The target was a bacterial toxin of the BrnT family, with this sequence: MDFEWDEKKELANKKKHGVSFLEASEVFADELSSCVRDPDHSDEEERFLLFGASLKGNFLVVSFTERLETIRIISARPMTRLERNTYEQ

The starting design was a helical minibinder of 91 residues: MSRREKLLRLLRKMYRRVKRLIAMTGVLSKVDPESSERFKRELDSITSKYVKLLLEAPEEELERVYEEADRELRELERRIKERYDEVTRAQ

Backbone model:
Amino acid sequence: MDFEWDEKKELANKKKHGVSFLEASEVFADELSSCVRDPDHSDEEERFLLFGASLKGNFLVVSFTERLETIRIISARPMTRLERNTYEQ
Amino acid sequence: MSRREKLLRLLRKMYRRVKRLIAMTGVLSKVDPESSERFKRELDSITSKYVKLLLEAPEEELERVYEEADRELRELERRIKERYDEVTRAQ
């Protein structure tokens, strides 16, 4: 499993959400994470949402695609209070 | 439970841990690809060893062999995390 991302998109994401894509990649090591298909499919590739915790303990939502053995991170943000309540139950 | 059912249960448990470690080596690779490559080889070696041992073990030894695998995988996890913390702290 390898990670990749667009550096320009990471910078925009850090400015908007305060989350690096390195920290977002840590969520993939969370045993308790949940993955769902992103229902917004205007693009040619299927997108997924990963709900889980970083190694620092921050609760994140990570948008990604998968190509062969590579995970491409598209965006990452903190969970909302409602999402966190659902995840922790 | 049959030997086959016990074996499959233990293999699923072991591969869940292996999948987490694969993810952790992927994370480490972004900041220290050389260490990540070494840890990936260690993980492959441990996994290959214990898959073979579990497949060969008699039913009464399956849990003990699994516990040995689990200890080695947890030790590897601690080492990967220690290296990751070291590299990301050192900047």

The site combined the target's N-terminal segment, Met1 to Trp5, with a helical stretch carrying Leu22, Ser25, Glu26, Phe28 and Ala29, and the loop residues Glu31 and Leu55. The binder's first helix lay across this surface, while Lys40 reached it from the second helix and Tyr84 from the third. All structures and binding changes described here were computed, and none was measured. Each trial was compared with the reference, the best design up to that point.

In the first trial, Tyr84 to His in the binder produced far looser predicted binding. The tyrosine had hydrogen-bonded to the target's Glu26 and packed against both Glu26 and Leu55, whereas the variant could not be placed on the target with confidence. Histidine can also donate a hydrogen bond, but it probably lacked the reach and hydrophobic surface to fill both roles.

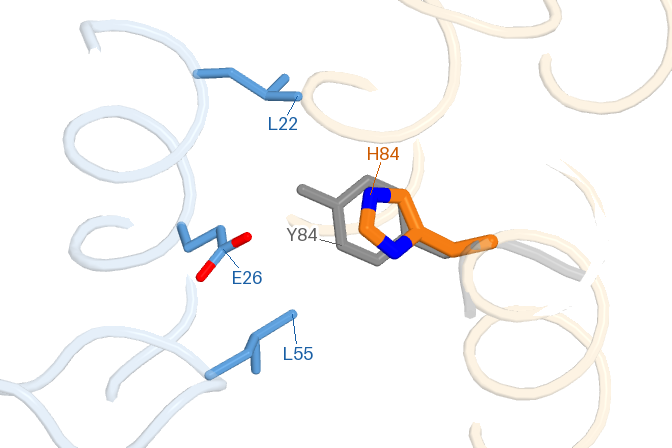
Tyr84 to His, overlaid on the earlier pose near the target's Leu22, Glu26 and Leu55, with the old side chain gray, the new one orange and target residues blue. In every panel, a dashed line is a polar contact in that particular model; a bond that most other predictions lack is treated as absent in the text.

Incorporating Lys30 to Tyr and Val31 to Tyr sharply reduced predicted affinity. Lys30 had hydrogen-bonded to the backbone of the target's Phe3 and lain against Phe3, Trp5 and Leu22, with Val31 also touching Leu22. No reliable binding mode emerged. The rings may have crowded this patch, and tyrosine could hardly copy a flexible chain tipped with an amine.

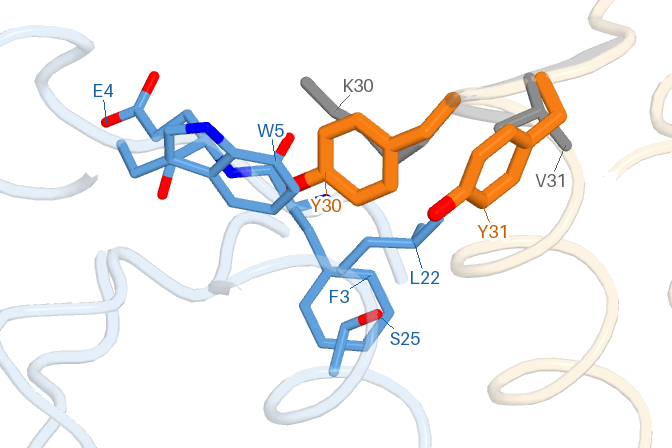
Lys30 to Tyr and Val31 to Tyr, overlaid on the earlier pose beside the target's Phe3, Trp5 and Leu22.

For the variant combining Ile22 to Ser with Met24 to Leu, predicted affinity rose. Ile22 had rested on the target's Met1, and the serine hydrogen-bonded to that residue's backbone instead. Leu24 packed against the target's Ala29, which the methionine had only grazed, and the binder's Lys19 gained contact with Met1. Either mutation could have supplied the benefit, and both entered the reference.

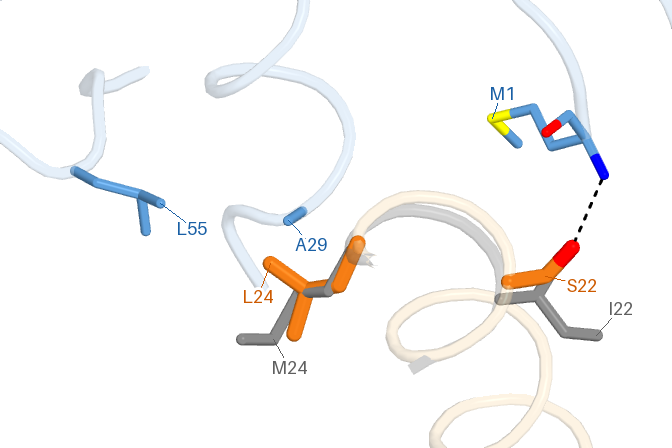
Ile22 to Ser and Met24 to Leu, with the target's Met1, Ala29 and Leu55.

With Ala23 to Gln and Lys30 to Arg, the computed verdict was severe impairment, and the binder's placement became uncertain. Ala23 had fitted against the target's Met1, Phe28 and Ala29, where a longer polar chain probably had little room. Arginine kept the charge of Lys30, but its broad tip may have been a poor match for the Phe3 backbone. The two effects could not be separated.

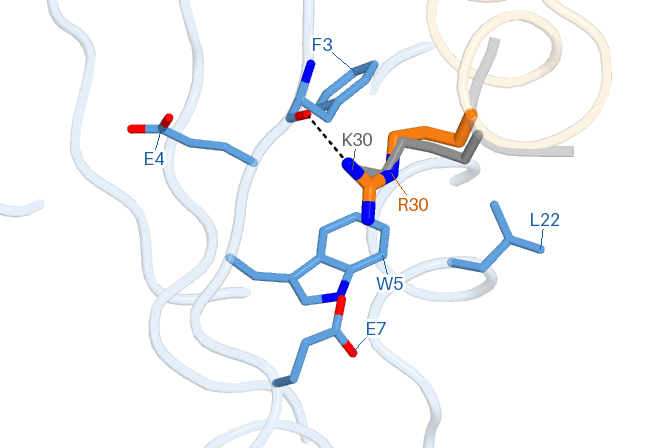
Lys30 to Arg beside the target's Phe3, Trp5 and Leu22.

Introducing Lys40 to Glu decreased the binder's predicted affinity. The lysine had formed a salt bridge with the target's Asp2, and glutamate put a second negative charge close to that carboxylate. Repulsion in place of attraction was the likely cause.

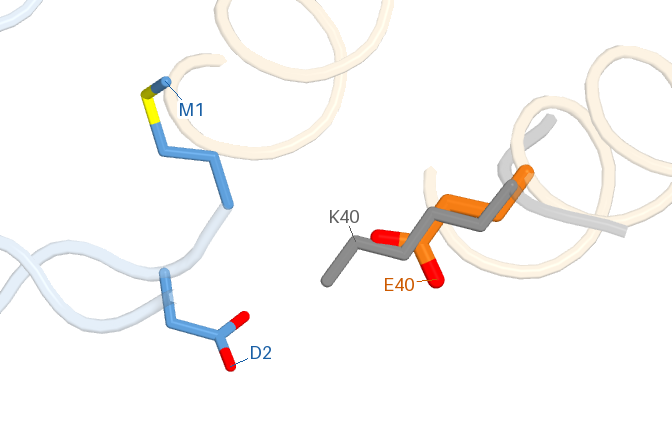
Lys40 to Glu near the target's Met1 and Asp2.

Together, Ser22 to Leu, Lys30 to Leu and Val31 to Trp gave much looser modelled binding than the reference, with no dependable docked structure. Leucine side chains could make neither the hydrogen bond from Ser22 to the target's Met1 nor that from Lys30 to Phe3. Tryptophan may also have been too large for the valine's place against the target's Leu22.

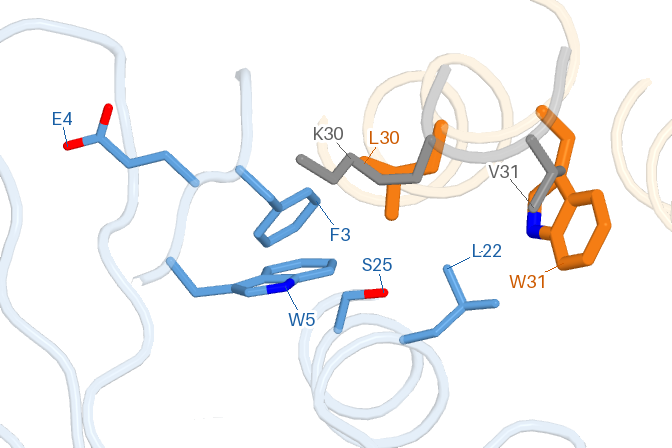
Lys30 to Leu and Val31 to Trp, with the target's Phe3, Trp5 and Leu22.

Incorporating Arg20 to Glu and Tyr84 to Asn greatly reduced computed affinity and left the binding mode unresolved. Arg20 had packed on the target's Ala29 and paired with Glu31, which a glutamate would be expected to repel. Asparagine, like histidine before it, was probably too short to replace the tyrosine against Glu26 and Leu55.

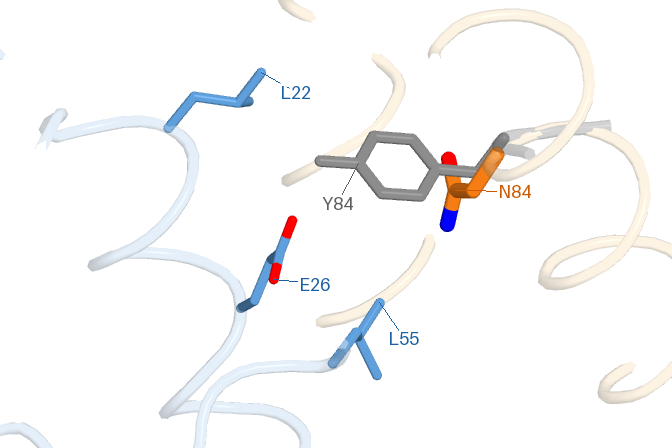
Tyr84 to Asn, overlaid on the earlier pose near the target's Leu22, Glu26 and Leu55.

For the Lys81 to Leu variant, predicted affinity rose. On the binder's third helix, the lysine had scarcely reached the target's Leu55, whereas leucine packed against it. A nonpolar partner presumably covered that hydrophobic side chain better than a mobile, charged one. The mutation was carried forward.

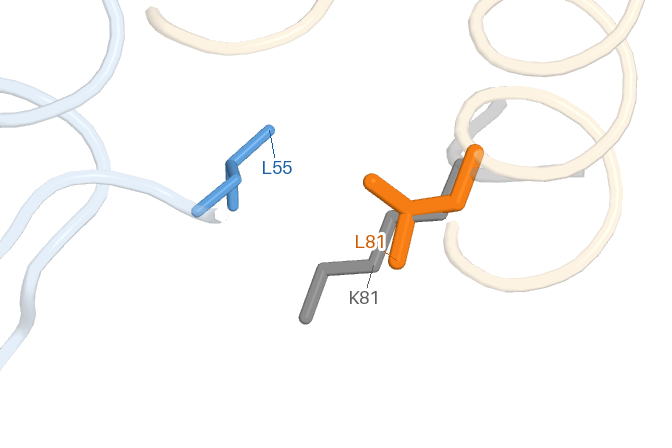
Lys81 to Leu beside the target's Leu55.

When Arg20 to Asp and Lys40 to Arg were introduced, the prediction was a large impairment. In the reference, Arg20 hydrogen-bonded to the backbone of the target's Ala29 and packed on Ala29 and Glu31. Aspartate merely brushed the stretch from Phe28 to Glu31, which includes the acidic Asp30. Arg40 kept the salt bridge to Asp2 and added a hydrogen bond to the Met1 backbone. Elsewhere, the binder's Val27 gained contact with Phe3 and its Leu24 lost contact with Leu55. Position 20 seemed the likelier culprit, although it was not changed alone.

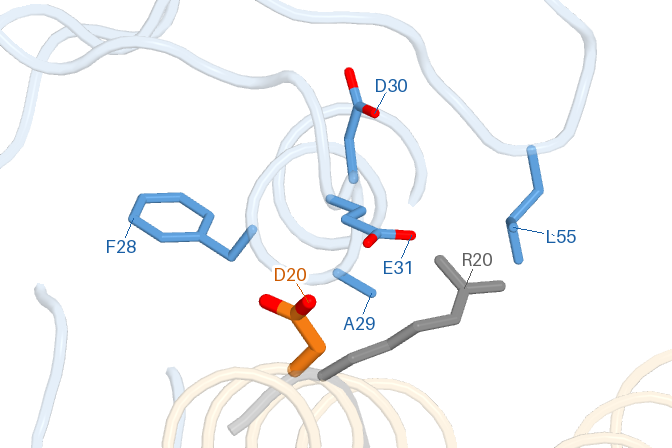
Arg20 to Asp near the target's Phe28, Ala29, Asp30 and Glu31.

Introducing Ser22 to Trp, Val27 to Asp and Lys40 to Val decreased predicted affinity steeply, and no credible complex was obtained. Val27 had packed against the target's Ser25 and Glu26, so aspartate risked burying a charge beside another acid. Tryptophan put a large ring where serine had bonded to Met1, and valine could not pair with Asp2. Any of these might have contributed.

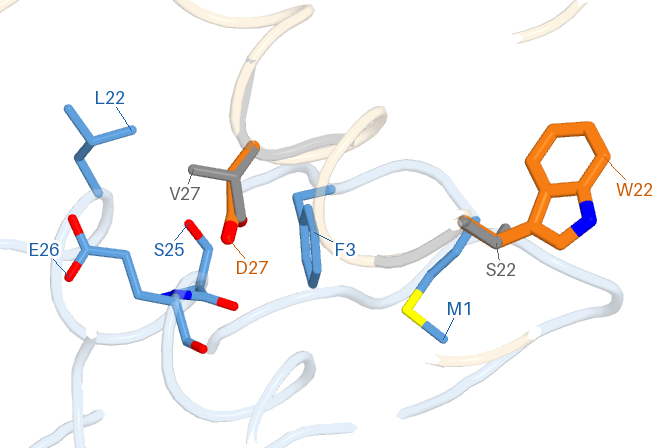
Ser22 to Trp and Val27 to Asp, overlaid on the earlier pose with the target's Met1, Phe3, Ser25 and Glu26.

The combination of Leu24 to Ile, Val27 to Phe and Lys30 to Arg produced far looser computed binding, again without a trustworthy placement. Leu24 had touched the target's Ala29 and Leu55, and isoleucine changed the shape offered to them. Phenylalanine may have overfilled the space over Ser25 and Glu26. Arginine at position 30 had now featured in two steep losses, though always with other mutations.

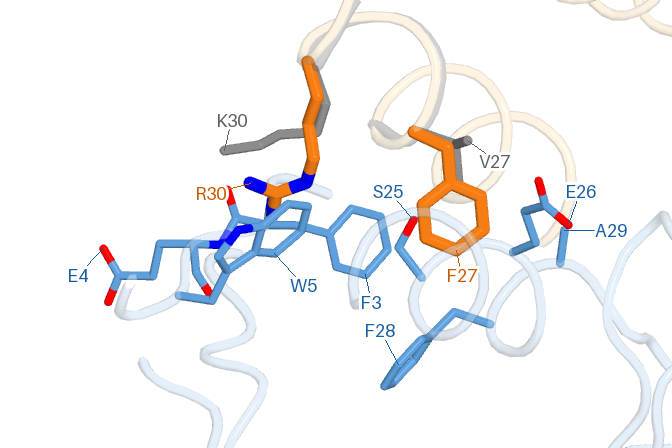
Val27 to Phe and Lys30 to Arg, overlaid on the earlier pose near the target's Phe3, Trp5, Ser25 and Glu26.

Incorporating Val27 to Ile, Leu55 to Glu and Glu77 to Asp in the binder boosted predicted affinity. Ile27 retained the packing on the target's Ser25 and Glu26 and extended it to Phe3, although Leu24 lost touch with the target's Leu55. The binder's positions 55 and 77 made no lasting target contact before or after. The extra carbon at position 27 was therefore the most plausible source of the gain, though it was not isolated. All three mutations joined the reference.

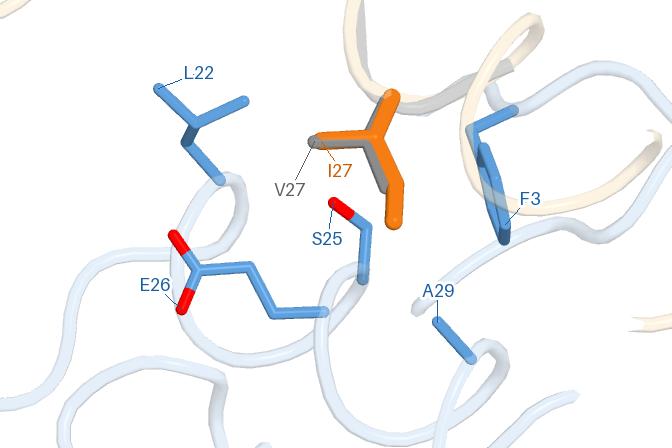
Val27 to Ile among the target's Phe3, Ser25 and Glu26.

For the variant with Leu7 to Arg, Leu11 to Gln and Val31 to Leu, predicted affinity stayed about level, and the reference was kept. The binder's positions 7 and 11 lay outside the interface. Leu31 only skimmed the target's Leu22, on which valine had packed, and Tyr84 lost its contact with that residue, while Lys19 gained one with Met1. Close packing at position 31 thus appeared dispensable.

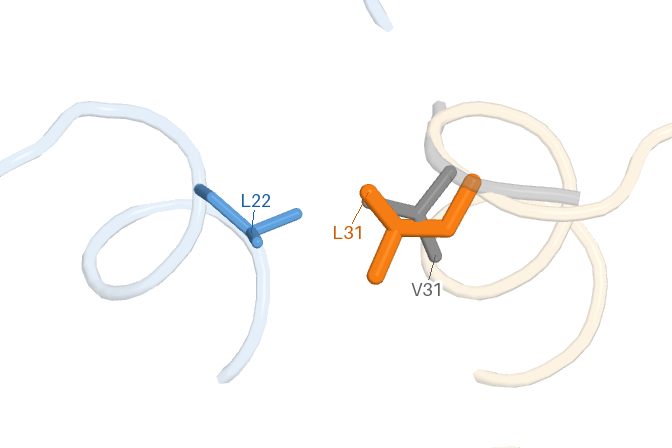
Val31 to Leu beside the target's Leu22.

With Asp44 to Ala, the computed verdict was essentially no change. Neither side chain at this position in the binder's second helix engaged the target steadily, so removing the charge presumably mattered little. The reference kept its aspartate.

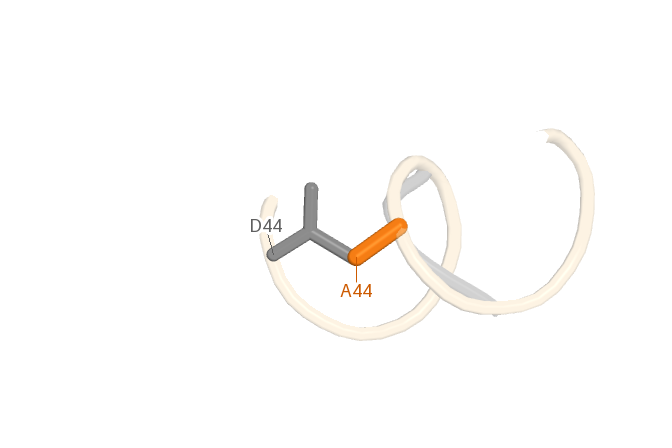
Asp44 to Ala, with no target residue near enough to be drawn.

Introducing Lys19 to Arg and Lys30 to Gly decreased predicted affinity. Arg19 packed on the target's Met1, where the reference's lysine had no steady contact. Glycine, however, gave up both the hydrogen bond to Phe3 and the packing on Phe3, Trp5 and Leu22, and it tends to destabilize helices. Those losses probably outweighed the new contact.

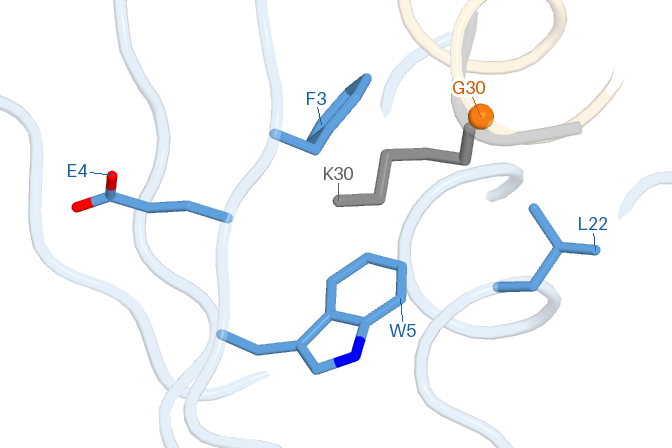
Lys30 to Gly near the target's Phe3, Trp5 and Leu22.

Arg12 to Glu, Lys13 to Ile and Tyr15 to Asn together produced roughly equivalent modelled binding, and were not retained. None of these first-helix positions held a stable target contact in either design, which probably explained their tolerance. Further along, Lys19 picked up the target's Met1 and Val31 let go of its Leu22.

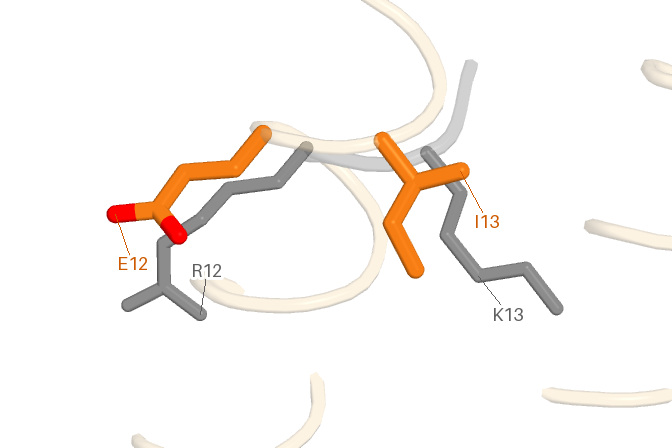
Arg12 to Glu and Lys13 to Ile, with no target residue close enough to appear.

Incorporating Gly26 to Trp greatly reduced predicted affinity. The binder's glycine had lightly touched the target's Met1 and Phe3, whereas tryptophan packed against Asp2, Phe3, Trp5, Leu22 and Ser25. Its neighbours' contacts shifted: Ile27 lost Phe3 and Ser25, Ala23 exchanged Met1 for Phe3, and Lys19 and Leu24 gained Met1 and Leu55, respectively. The ring may have acted as a wedge, making contacts of its own at the expense of the helix's close fit.

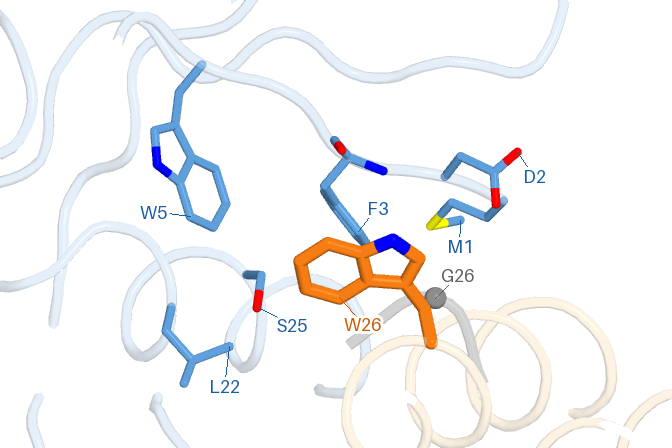
Gly26 to Trp among the target's Met1, Asp2, Phe3, Trp5, Leu22 and Ser25.

For the Ser22 to Ala variant, predicted affinity stayed about level, and the reference stood. Alanine lost the hydrogen bond to the target's Met1 backbone and made only glancing contact. That bond evidently counted for little, which suggested that the earlier gain had come from removing the bulk of Ile22, from adding Leu24, or from both.

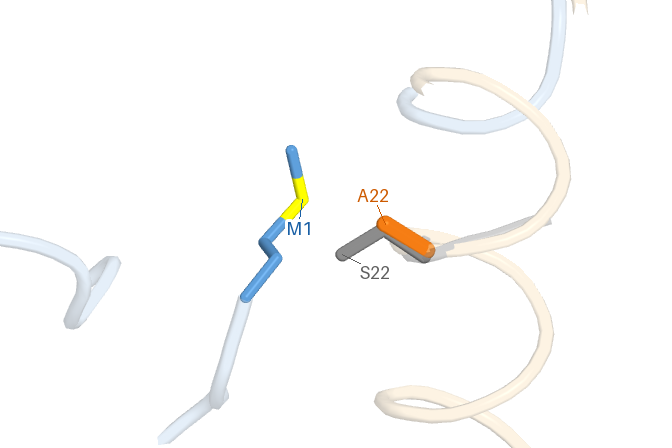
Ser22 to Ala beside the target's Met1.

The best design overall carried Ile22 to Ser, Met24 to Leu, Val27 to Ile, Leu55 to Glu, Glu77 to Asp and Lys81 to Leu. It had a confidently modelled interface and was predicted to bind far better than the starting design. Its sequence was: MSRREKLLRLLRKMYRRVKRLSALTGILSKVDPESSERFKRELDSITSKYVKLLEEAPEEELERVYEEADRELRELDRRILERYDEVTRAQ

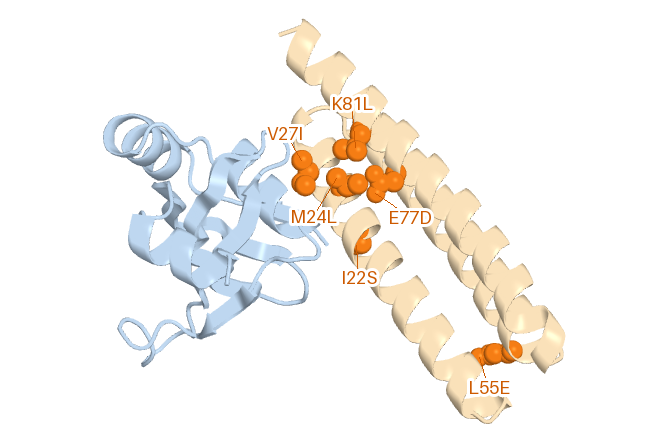
The final complex, with the target pale blue, the binder pale orange and the side chains that differ from the start as orange spheres.

The predictions favored a binder whose first helix lay close to the target, with small residues along the line of approach: glycine at 26, alanine at 23, and serine or alanine at 22. They favored moderate aliphatic side chains nearby, with Ile27 against the target's Phe3, Ser25 and Glu26, Leu24 against Ala29, and Leu81 against Leu55. Valine or leucine served at position 31.

Around this packing, the preferred binder residues were Tyr84 for the target's Glu26 and Leu55, and Lys30 for the Phe3 backbone and adjacent hydrophobic patch. Positive charge suited the acidic edges, with Lys40 facing Asp2, and Arg20 and Arg17 near Glu31. The predictions disfavored shortening Tyr84, placing a large ring at position 26, or making position 40 acidic. On the less direct evidence of combined mutations, they also disfavored replacing Lys30, acids at 20 or 27, and bulky side chains at 22, 23, 27 or 31.